User: How can a nanobody grip a surface where small hydrophobic patches and exposed backbone lie among charged side chains? My target is an elongation factor EFG domain-containing protein, possibly a single domain of it.

Target: MVSACVSRCMLKALKLAGGQLLEPLMSLEITLGEEHLSPVLADLAQRRGAIHDVQTRHDNKVVLASVPLAEMMGYSTVLRTLTSGNGTFSLQLSSYEAMSSQDQNTLLRKMGGLA

Starting nanobody: QVQLVESGGGLVQAGGSLRLSCAASGSISGIYNYGWYRQAPGKQRDFLAVILLSGSPYYADSVKGRFTISRDNAKNTAYLQMNSLKVEDTAVYYCAAVENAIRPSTYWGQGTQVTVSS

This is the structural model for those sequences.
């Protein structure tokens, strides 16, 4: 159902290069109020996120980051919760990056529908 | 490529202080942020603090005012000064670093035990 659709989307986004799975790396831009910055930065750190910059635009903060696509599943709900509904984000594909064997096995097991 | 080694843990009485260190080594192209986390047995890993390359720190509410994160970029080292320690602070403390490189991965240290006795 929804899980099967998500699994197919992830599989299409993956690439193979010489027997190595490559995962999409996303450019992430988040606009939020300053009071929400700390919890959002902490959450991104746990998602293998690289924080590139924190800027001020008008009355808002803008976080620029890179995060693997796999870590962004369900992120709109998480961001809404962390920012009390006031944060927004956008994603763009940046590049593909090699996955560790452990991450590959975890992702393939999840997508295989074995559960 | 990046290896993190935490140190400074140990046994301390409630009300006491400890200073944890997190030394990064290996093929370092630049560490964008360091974070400190902790995990007690049977619990999920809790966020404590993160410090950006600029030196700007951010804290969890539970430790704000008692813990201070800092970094020394010349030494590729982050620190966590923990004051007014409580029994509830007993946990394994982990350092994390996000490398500002082509591969934006979070690296984790092995952890250091902090035990606060009453």
């Amino acid at each position: 159902m929804v899980s099967a659709c998500v699994s197919r989307c992830m599989l299409k986004a993956l690439k193979l290069a010489g027997g190595q799975l490559l995962e999409p790396l996303m450019s992430l831009e988040i606009t939020l109020g300053e009071e929400h910055l700390s919890p959002v930065l902490a959450d991104l750190a746990q998602r293998r996120g690289a924080i590139h910059d924190v800027q001020t635009r008008h009355d808002n903060k803008v976080v620029l980051a890179s995060v693997p696509l796999a870590e962004m599943m369900g992120y709109s709900t998480v961001l809404r919760t962390l920012t009390s509904g006031n944060g927004t984000f956008s994603l763009q594909l940046s590049s593909y990056e090699a996955m560790s064997s452990q991450d590959q096995n975890t992702l393939l097991r999840k997508m295989g529908g074995l559960a | 490529q990046v290896q993190l080694v935490e140190s400074g843990g140990g046994l301390v009485q409630a009300g006491g202080s400890l200073r944890l260190s997190c030394a990064a080594s290996g093929s370092i192209s630049g560490i964008y942020n360091y974070g400190w986390y902790r995990q007690a047995p049977g619990k999920q890993r809790d966020f404590l603090a993160v410090i950006l390359l600029s030196g700007s720190p951010y804290y969890a509410d539970s430790v704000k005012g008692r813990f201070t994160i800092s970094r020394d970029n010349a030494k590729n080292t982050a620190y966590l000064q923990m004051n007014s320690l409580k029994v509830e602070d007993t946990a394994v403390y982990y350092c994390a670093a996000v490398e500002n490189a082509i591969r934006p991965s979070t690296y984790w240290g092995q952890g250091t035990q902090v035990t606060v006795s009453s």

Advisor: It has to cover the nonpolar patches while finding partners for the polar groups it buries. All structures and binding outcomes here are predictions, with no experiment behind them. Numbering runs sequentially along each chain, without an antibody scheme, and each round edits the running best nanobody.

User: In CDR2, the backbone of Y59 hydrogen-bonds to target S38. What does Y59F do?

Advisor: Computed binding holds level, and the starting design stays the running best. F59 keeps the backbone bond, which probably explains why the hydroxyl is dispensable.

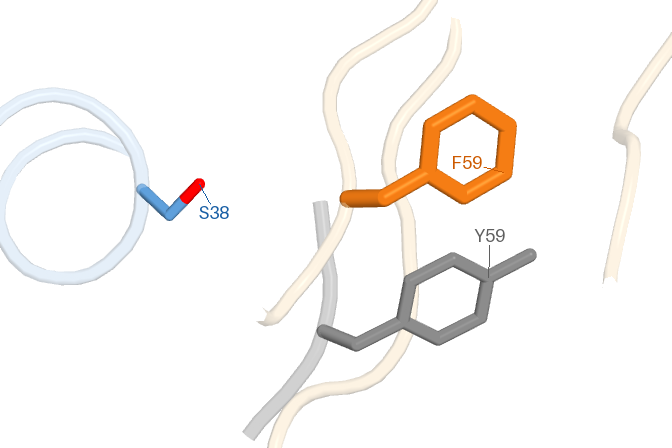
Y59F beside target S38, with the old side chain gray, the new one orange and target residues blue. Here and below, any dashes link polar atoms that lie close in one sampled model; some don't hold up in repeat predictions, and the text doesn't count them.

User: V98 in CDR3 rests against target G49 and A50. What about V98I?

Advisor: Computed binding goes up sharply, and the edit is carried forward. I98 keeps both contacts and reaches target R48, so its extra carbon plausibly fills spare room. Elsewhere, binder N33 meets target I51, binder Y58 hydrogen-bonds to the backbone of target V54, and binder K64 forms a salt bridge with target E34.

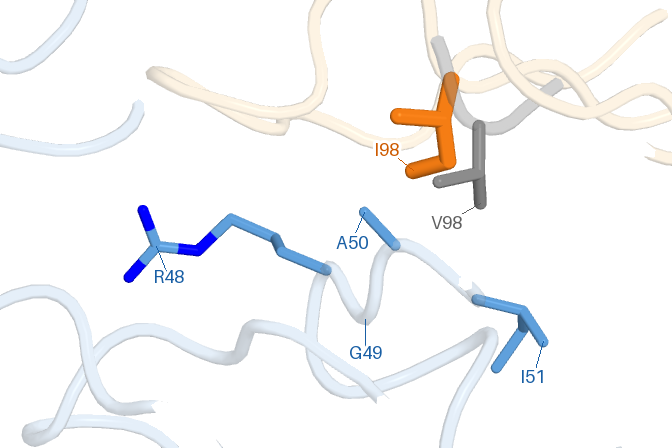
V98I with target R48, G49, A50 and I51.

User: P104 in CDR3 lies against target L25 and P68. How does P104L fare?

Advisor: It is predicted to be damaging, so proline stays. Leucine keeps target L25 but trades P68 for A50 and S66, and the salt bridge from binder K64 disappears. Proline's compact ring may fit this patch better.

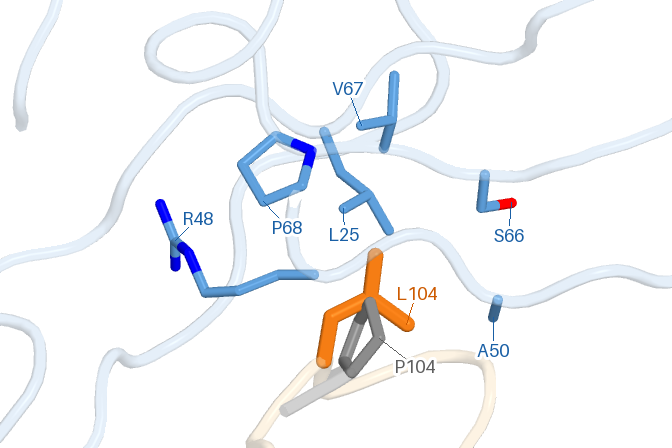
P104L with target L25, A50, S66 and P68.

User: Y32 in CDR1 touches target A50 and H52, hydrogen-bonding to the histidine. What happens with Y32R?

Advisor: Computed binding goes down steeply. Arginine only grazes target H52 and the nanobody shifts, losing its contacts from N33 and L52 to target I51, along with the K64 salt bridge. A long, positive side chain seems a poor partner for this histidine.

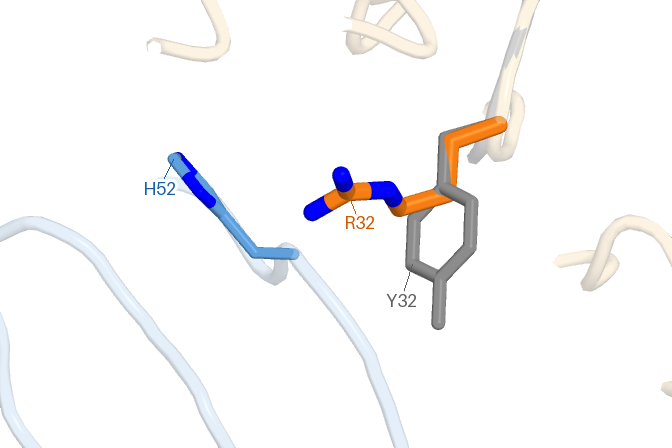
Y32R near target H52, with the old binder laid onto the new pose.

User: And Y32L, replacing that same tyrosine?

Advisor: This is predicted to be very damaging too. Leucine only brushes target I51 and H52. The shifted nanobody gains a contact with target L37 but loses others with I51, E34 and E97. Leucine's side chain cannot hydrogen-bond, which suggests that hydrophobic bulk is insufficient here.

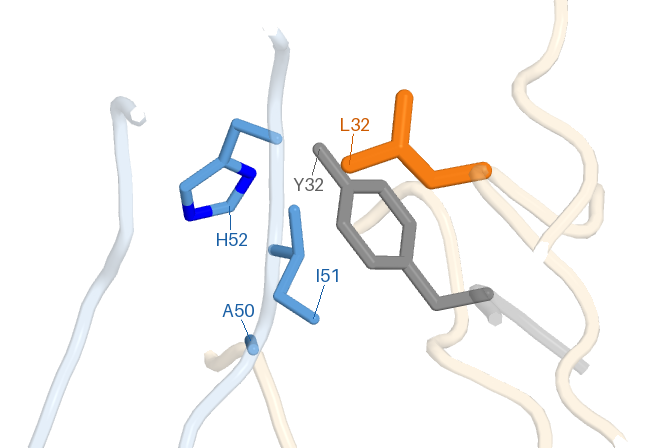
Y32L with target A50, I51 and H52.

User: What does Y32E do at that spot?

Advisor: Computed binding goes up, giving a new running best. Glutamate retains the contacts with target A50 and H52, including the hydrogen bond, perhaps because its carboxylate is a good acceptor for histidine. Binder L52 gains target D53, and binder Y58 gains target L37 and L41 while losing its bond to V54. Framework contacts with target A45 and L41 also lapse.

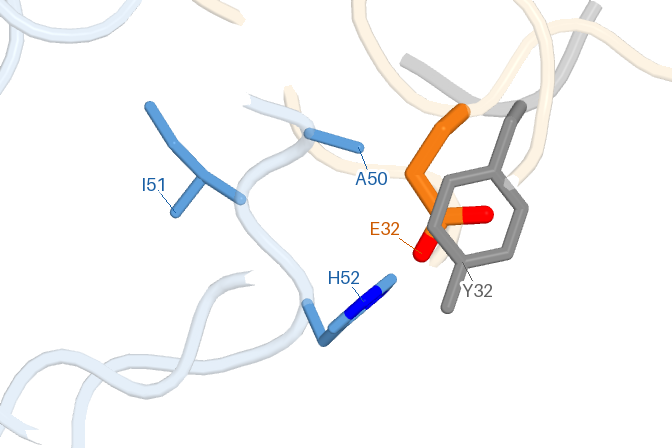
Y32E with target A50, I51 and H52.

User: S105 in CDR3 hydrogen-bonds to target D103. What follows from S105Q?

Advisor: The edit is predicted to be tolerated, but it is not kept. Glutamine only skims target R48 and D103, so the serine's bond may contribute little.

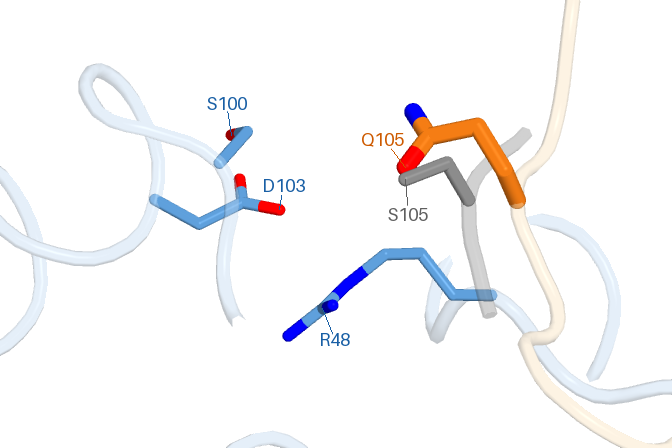
S105Q with target R48, S100 and D103.

User: Binder E32 now touches target A50 and bonds to H52. What about E32N?

Advisor: Computed binding goes far down. The nanobody docks differently, with asparagine hardly reaching target H52. Polarity alone appears insufficient, and this shorter, neutral side chain may not span the gap that tyrosine and glutamate bridge.

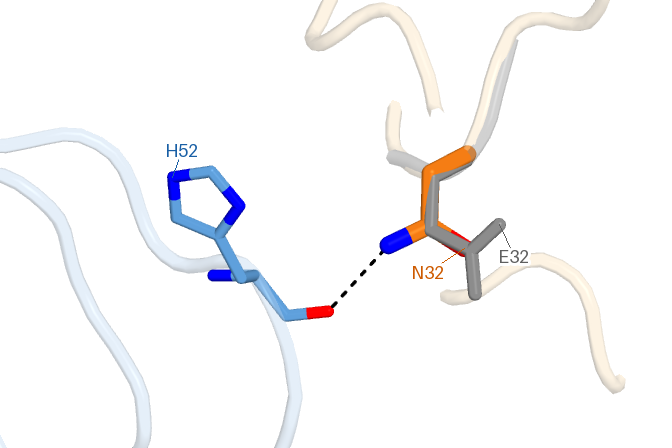
E32N near target H52, with the old binder laid onto the new pose.

User: In the running best, I98 sits against target A45 and A50. How does I98Y compare?

Advisor: It is predicted to be severely damaging. Tyrosine contacts target H52 instead, the pose moves, and binder E32 and N33 lose their packing on target A50, I51 and H52. The ring is probably too large for the space isoleucine fills.

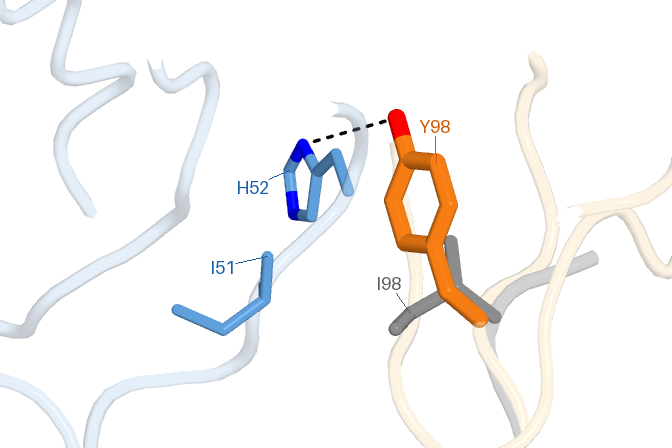
I98Y near target I51 and H52, with the old binder laid onto the new pose.

User: Binder P104 touches target L25 and P68, and its backbone now bonds to target R48. What does P104N change?

Advisor: Computed binding is about the same, and proline remains. Asparagine keeps both packing partners, adds target S66, and hydrogen-bonds to the backbones of target R48 and S66. Binder T106 loses its bond to target A45, so gains and losses may cancel.

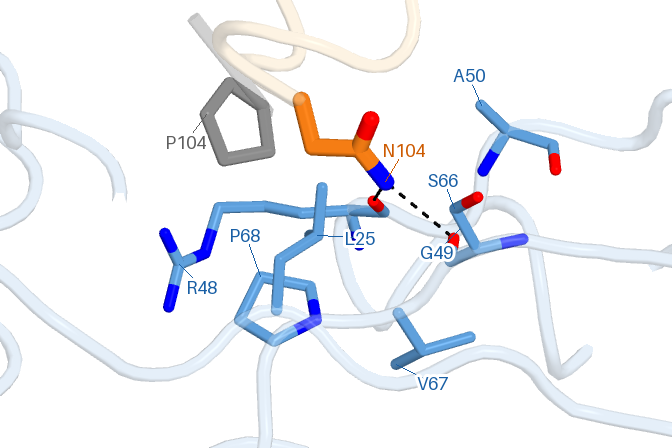
P104N with target L25, R48, S66 and P68.

User: N33 in CDR1 leans on target I51 and hydrogen-bonds to its backbone. What happens with N33A?

Advisor: Computed binding goes down drastically, and no reliable docking arrangement emerges. Alanine lacks the amide, which likely positions the loop against the target strand.

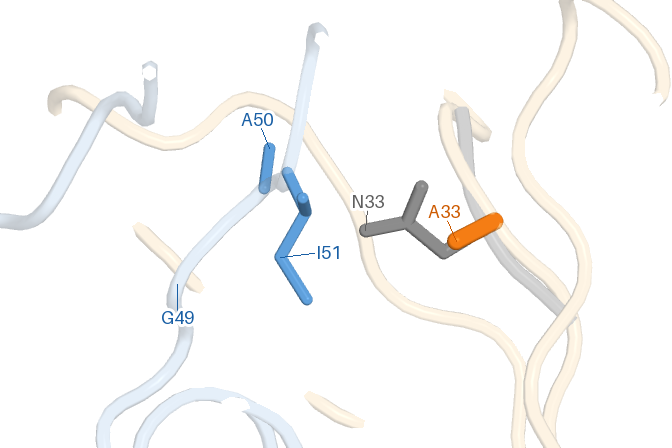
N33A near target G49, A50 and I51, with the variant laid onto the earlier design's pose.

User: And N33D, at that same contact with target I51?

Advisor: It too is predicted to be highly damaging, again without a trustworthy pose. Aspartate has a similar shape but adds a charge and lacks the amide's donor group. Both results suggest a need for that donor, though neither offers contacts to confirm it.

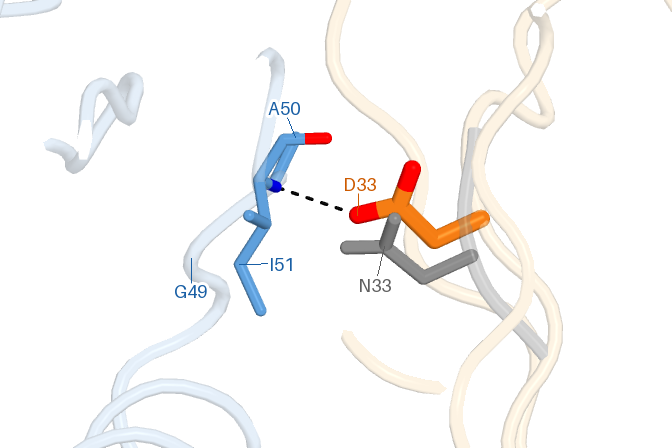
N33D with target G49, A50 and I51.

User: Returning to binder I98, against target A45 and A50, what does I98L do?

Advisor: Computed binding goes down by a wide margin. Leucine keeps target A45 but loses A50. Since the two side chains are isomers, the position of the branch probably matters as well as size.

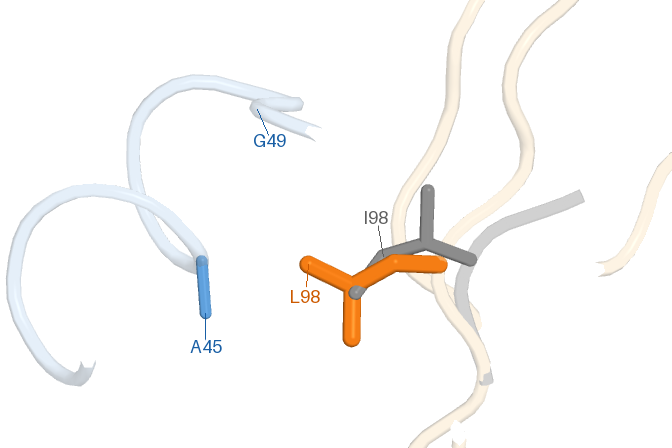
I98L near target A45 and G49, with the old binder laid onto the new pose.

User: What about I98P in the same place?

Advisor: The edit is predicted to be strongly damaging, so isoleucine stays. The nanobody adopts another pose, with proline against target H52. Proline restricts the backbone and removes its NH, which may distort the base of CDR3.

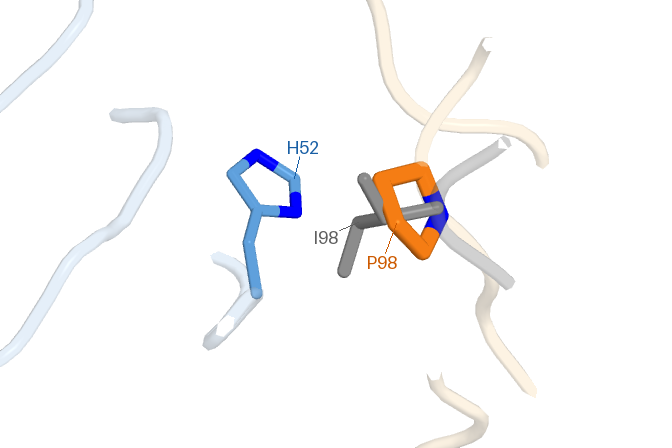
I98P near target H52, with the old binder laid onto the new pose.

User: Binder Y59 bonds through its backbone to target S38, binder N100 has no steady contact, and binder I102 grazes target E97 and A98. How does Y59F/N100G/I102P fare?

Advisor: The combination is predicted to be advantageous and becomes the running best. F59 keeps the bond, G100 brushes target A50, and P102 still only grazes target E97 and A98, while binder A101 settles against target E97. Glycine's flexibility and proline's rigidity may reshape CDR3. Y59F alone is neutral in the starting design, but no single edit can be credited here.

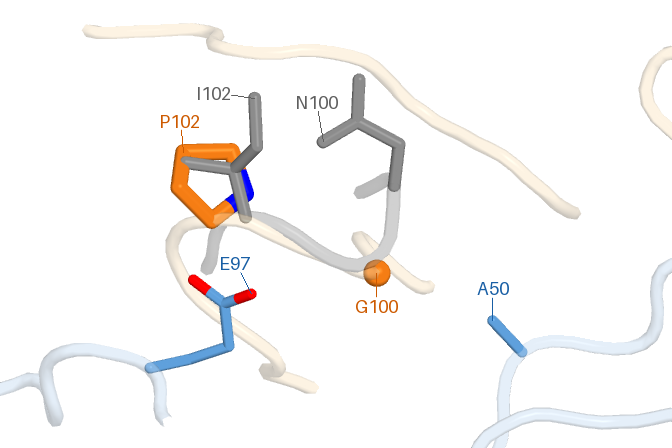
I102P and N100G with target A50 and E97.

User: Binder P104 now touches target L25, P68 and E97, with its backbone bonded to target R48. What does P104L do in this setting?

Advisor: Computed binding goes down again. Leucine retains target L25 and P68 but loses E97 and the R48 bond, and binder Y37 loses its bond to the backbone of target A42. Since asparagine is tolerated earlier, leucine's nonpolar bulk is a likelier cause than a strict need for proline.

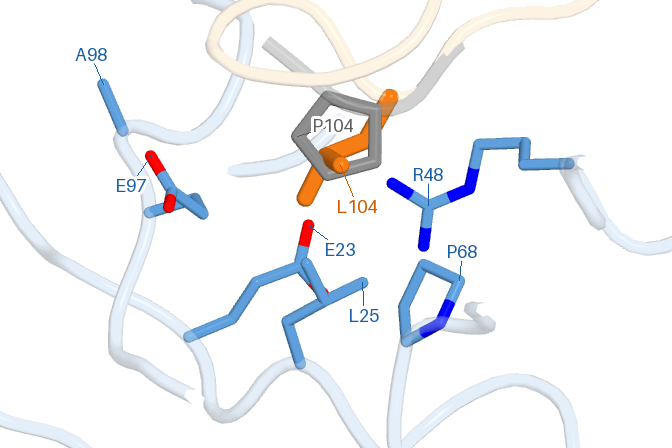
P104L with target L25, R48, P68 and E97.

User: Binder S105 still bonds to target D103. How does S105Q behave now?

Advisor: Computed binding is essentially unchanged, and serine stays. This time glutamine preserves the bond. Similar outcomes with and without it suggest a permissive position.

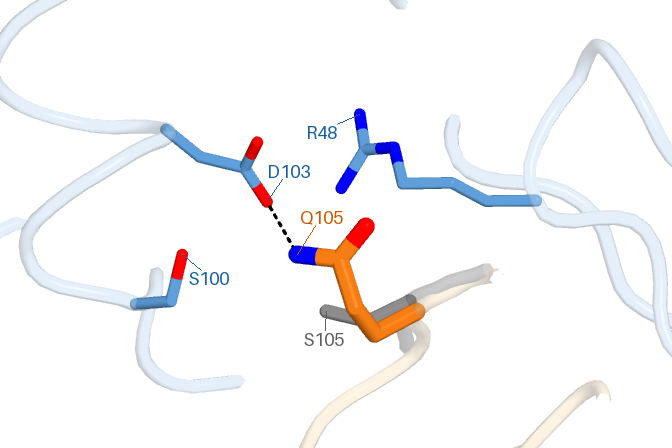
S105Q with target R48, S100 and D103.

User: T106 in CDR3 touches target R48 and hydrogen-bonds to the backbones of target A45 and R48. What about T106E?

Advisor: It is predicted to be damaging, so threonine remains. Glutamate barely reaches target A45 and makes neither bond. Binder R103 and P104 gain contacts, but binder Y37, F47 and I98 lose some. A carboxylate probably cannot replace a short hydroxyl donor beside backbone carbonyls.

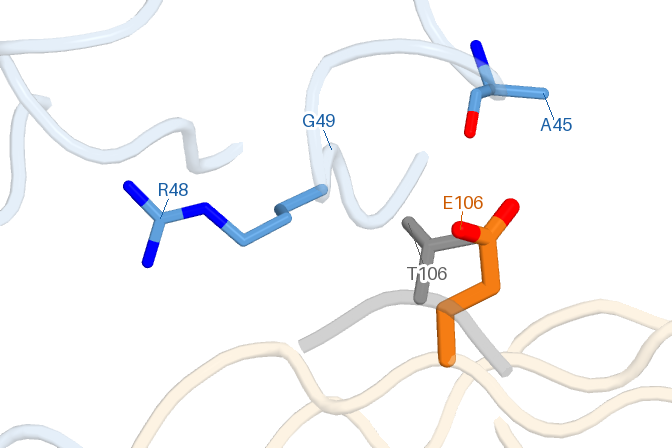
T106E with target A45, R48 and G49.

User: Which design is best overall?

Advisor: It carries Y32E/Y59F/V98I/N100G/I102P. Its computed binding is far above that of the start, and its interface is predicted with confidence.

Final nanobody: QVQLVESGGGLVQAGGSLRLSCAASGSISGIENYGWYRQAPGKQRDFLAVILLSGSPYFADSVKGRFTISRDNAKNTAYLQMNSLKVEDTAVYYCAAIEGAPRPSTYWGQGTQVTVSS

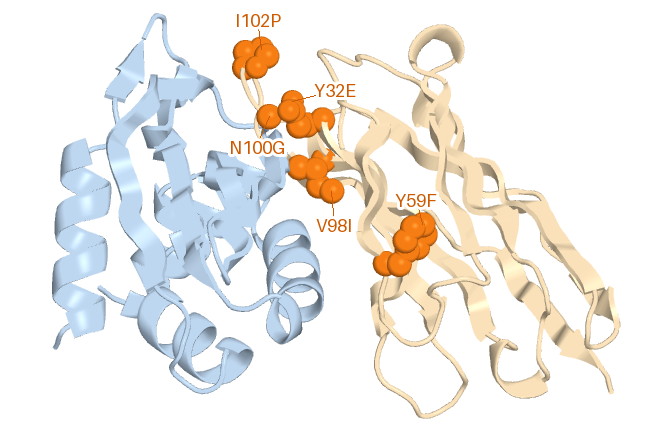
The final complex, with the target pale blue, the binder pale orange and side chains that differ from the start as orange spheres.

User: What does this target want from a binder?

Advisor: The predictions favor precise hydrogen bonding to the target strand around I51 and H52. That means asparagine at binder position 33 and a far-reaching hydrogen-bond partner at 32, where glutamate leads tyrosine. At 98 they favor isoleucine's beta-branched shape against target A45 and A50. Proline or asparagine suits 104, threonine suits 106, and 105 accepts serine or glutamine. Binder G100 and P102 are supported as a group with F59.

Binder Y37, F47, Y58 and the backbone of F59 meet the target helix spanning L37 to A42, while binder L52 covers target I51 and D53, though of these only position 59 is varied. The predictions argue against arginine, leucine or asparagine at 32, alanine or aspartate at 33, tyrosine, leucine or proline at 98, leucine at 104, and glutamate at 106.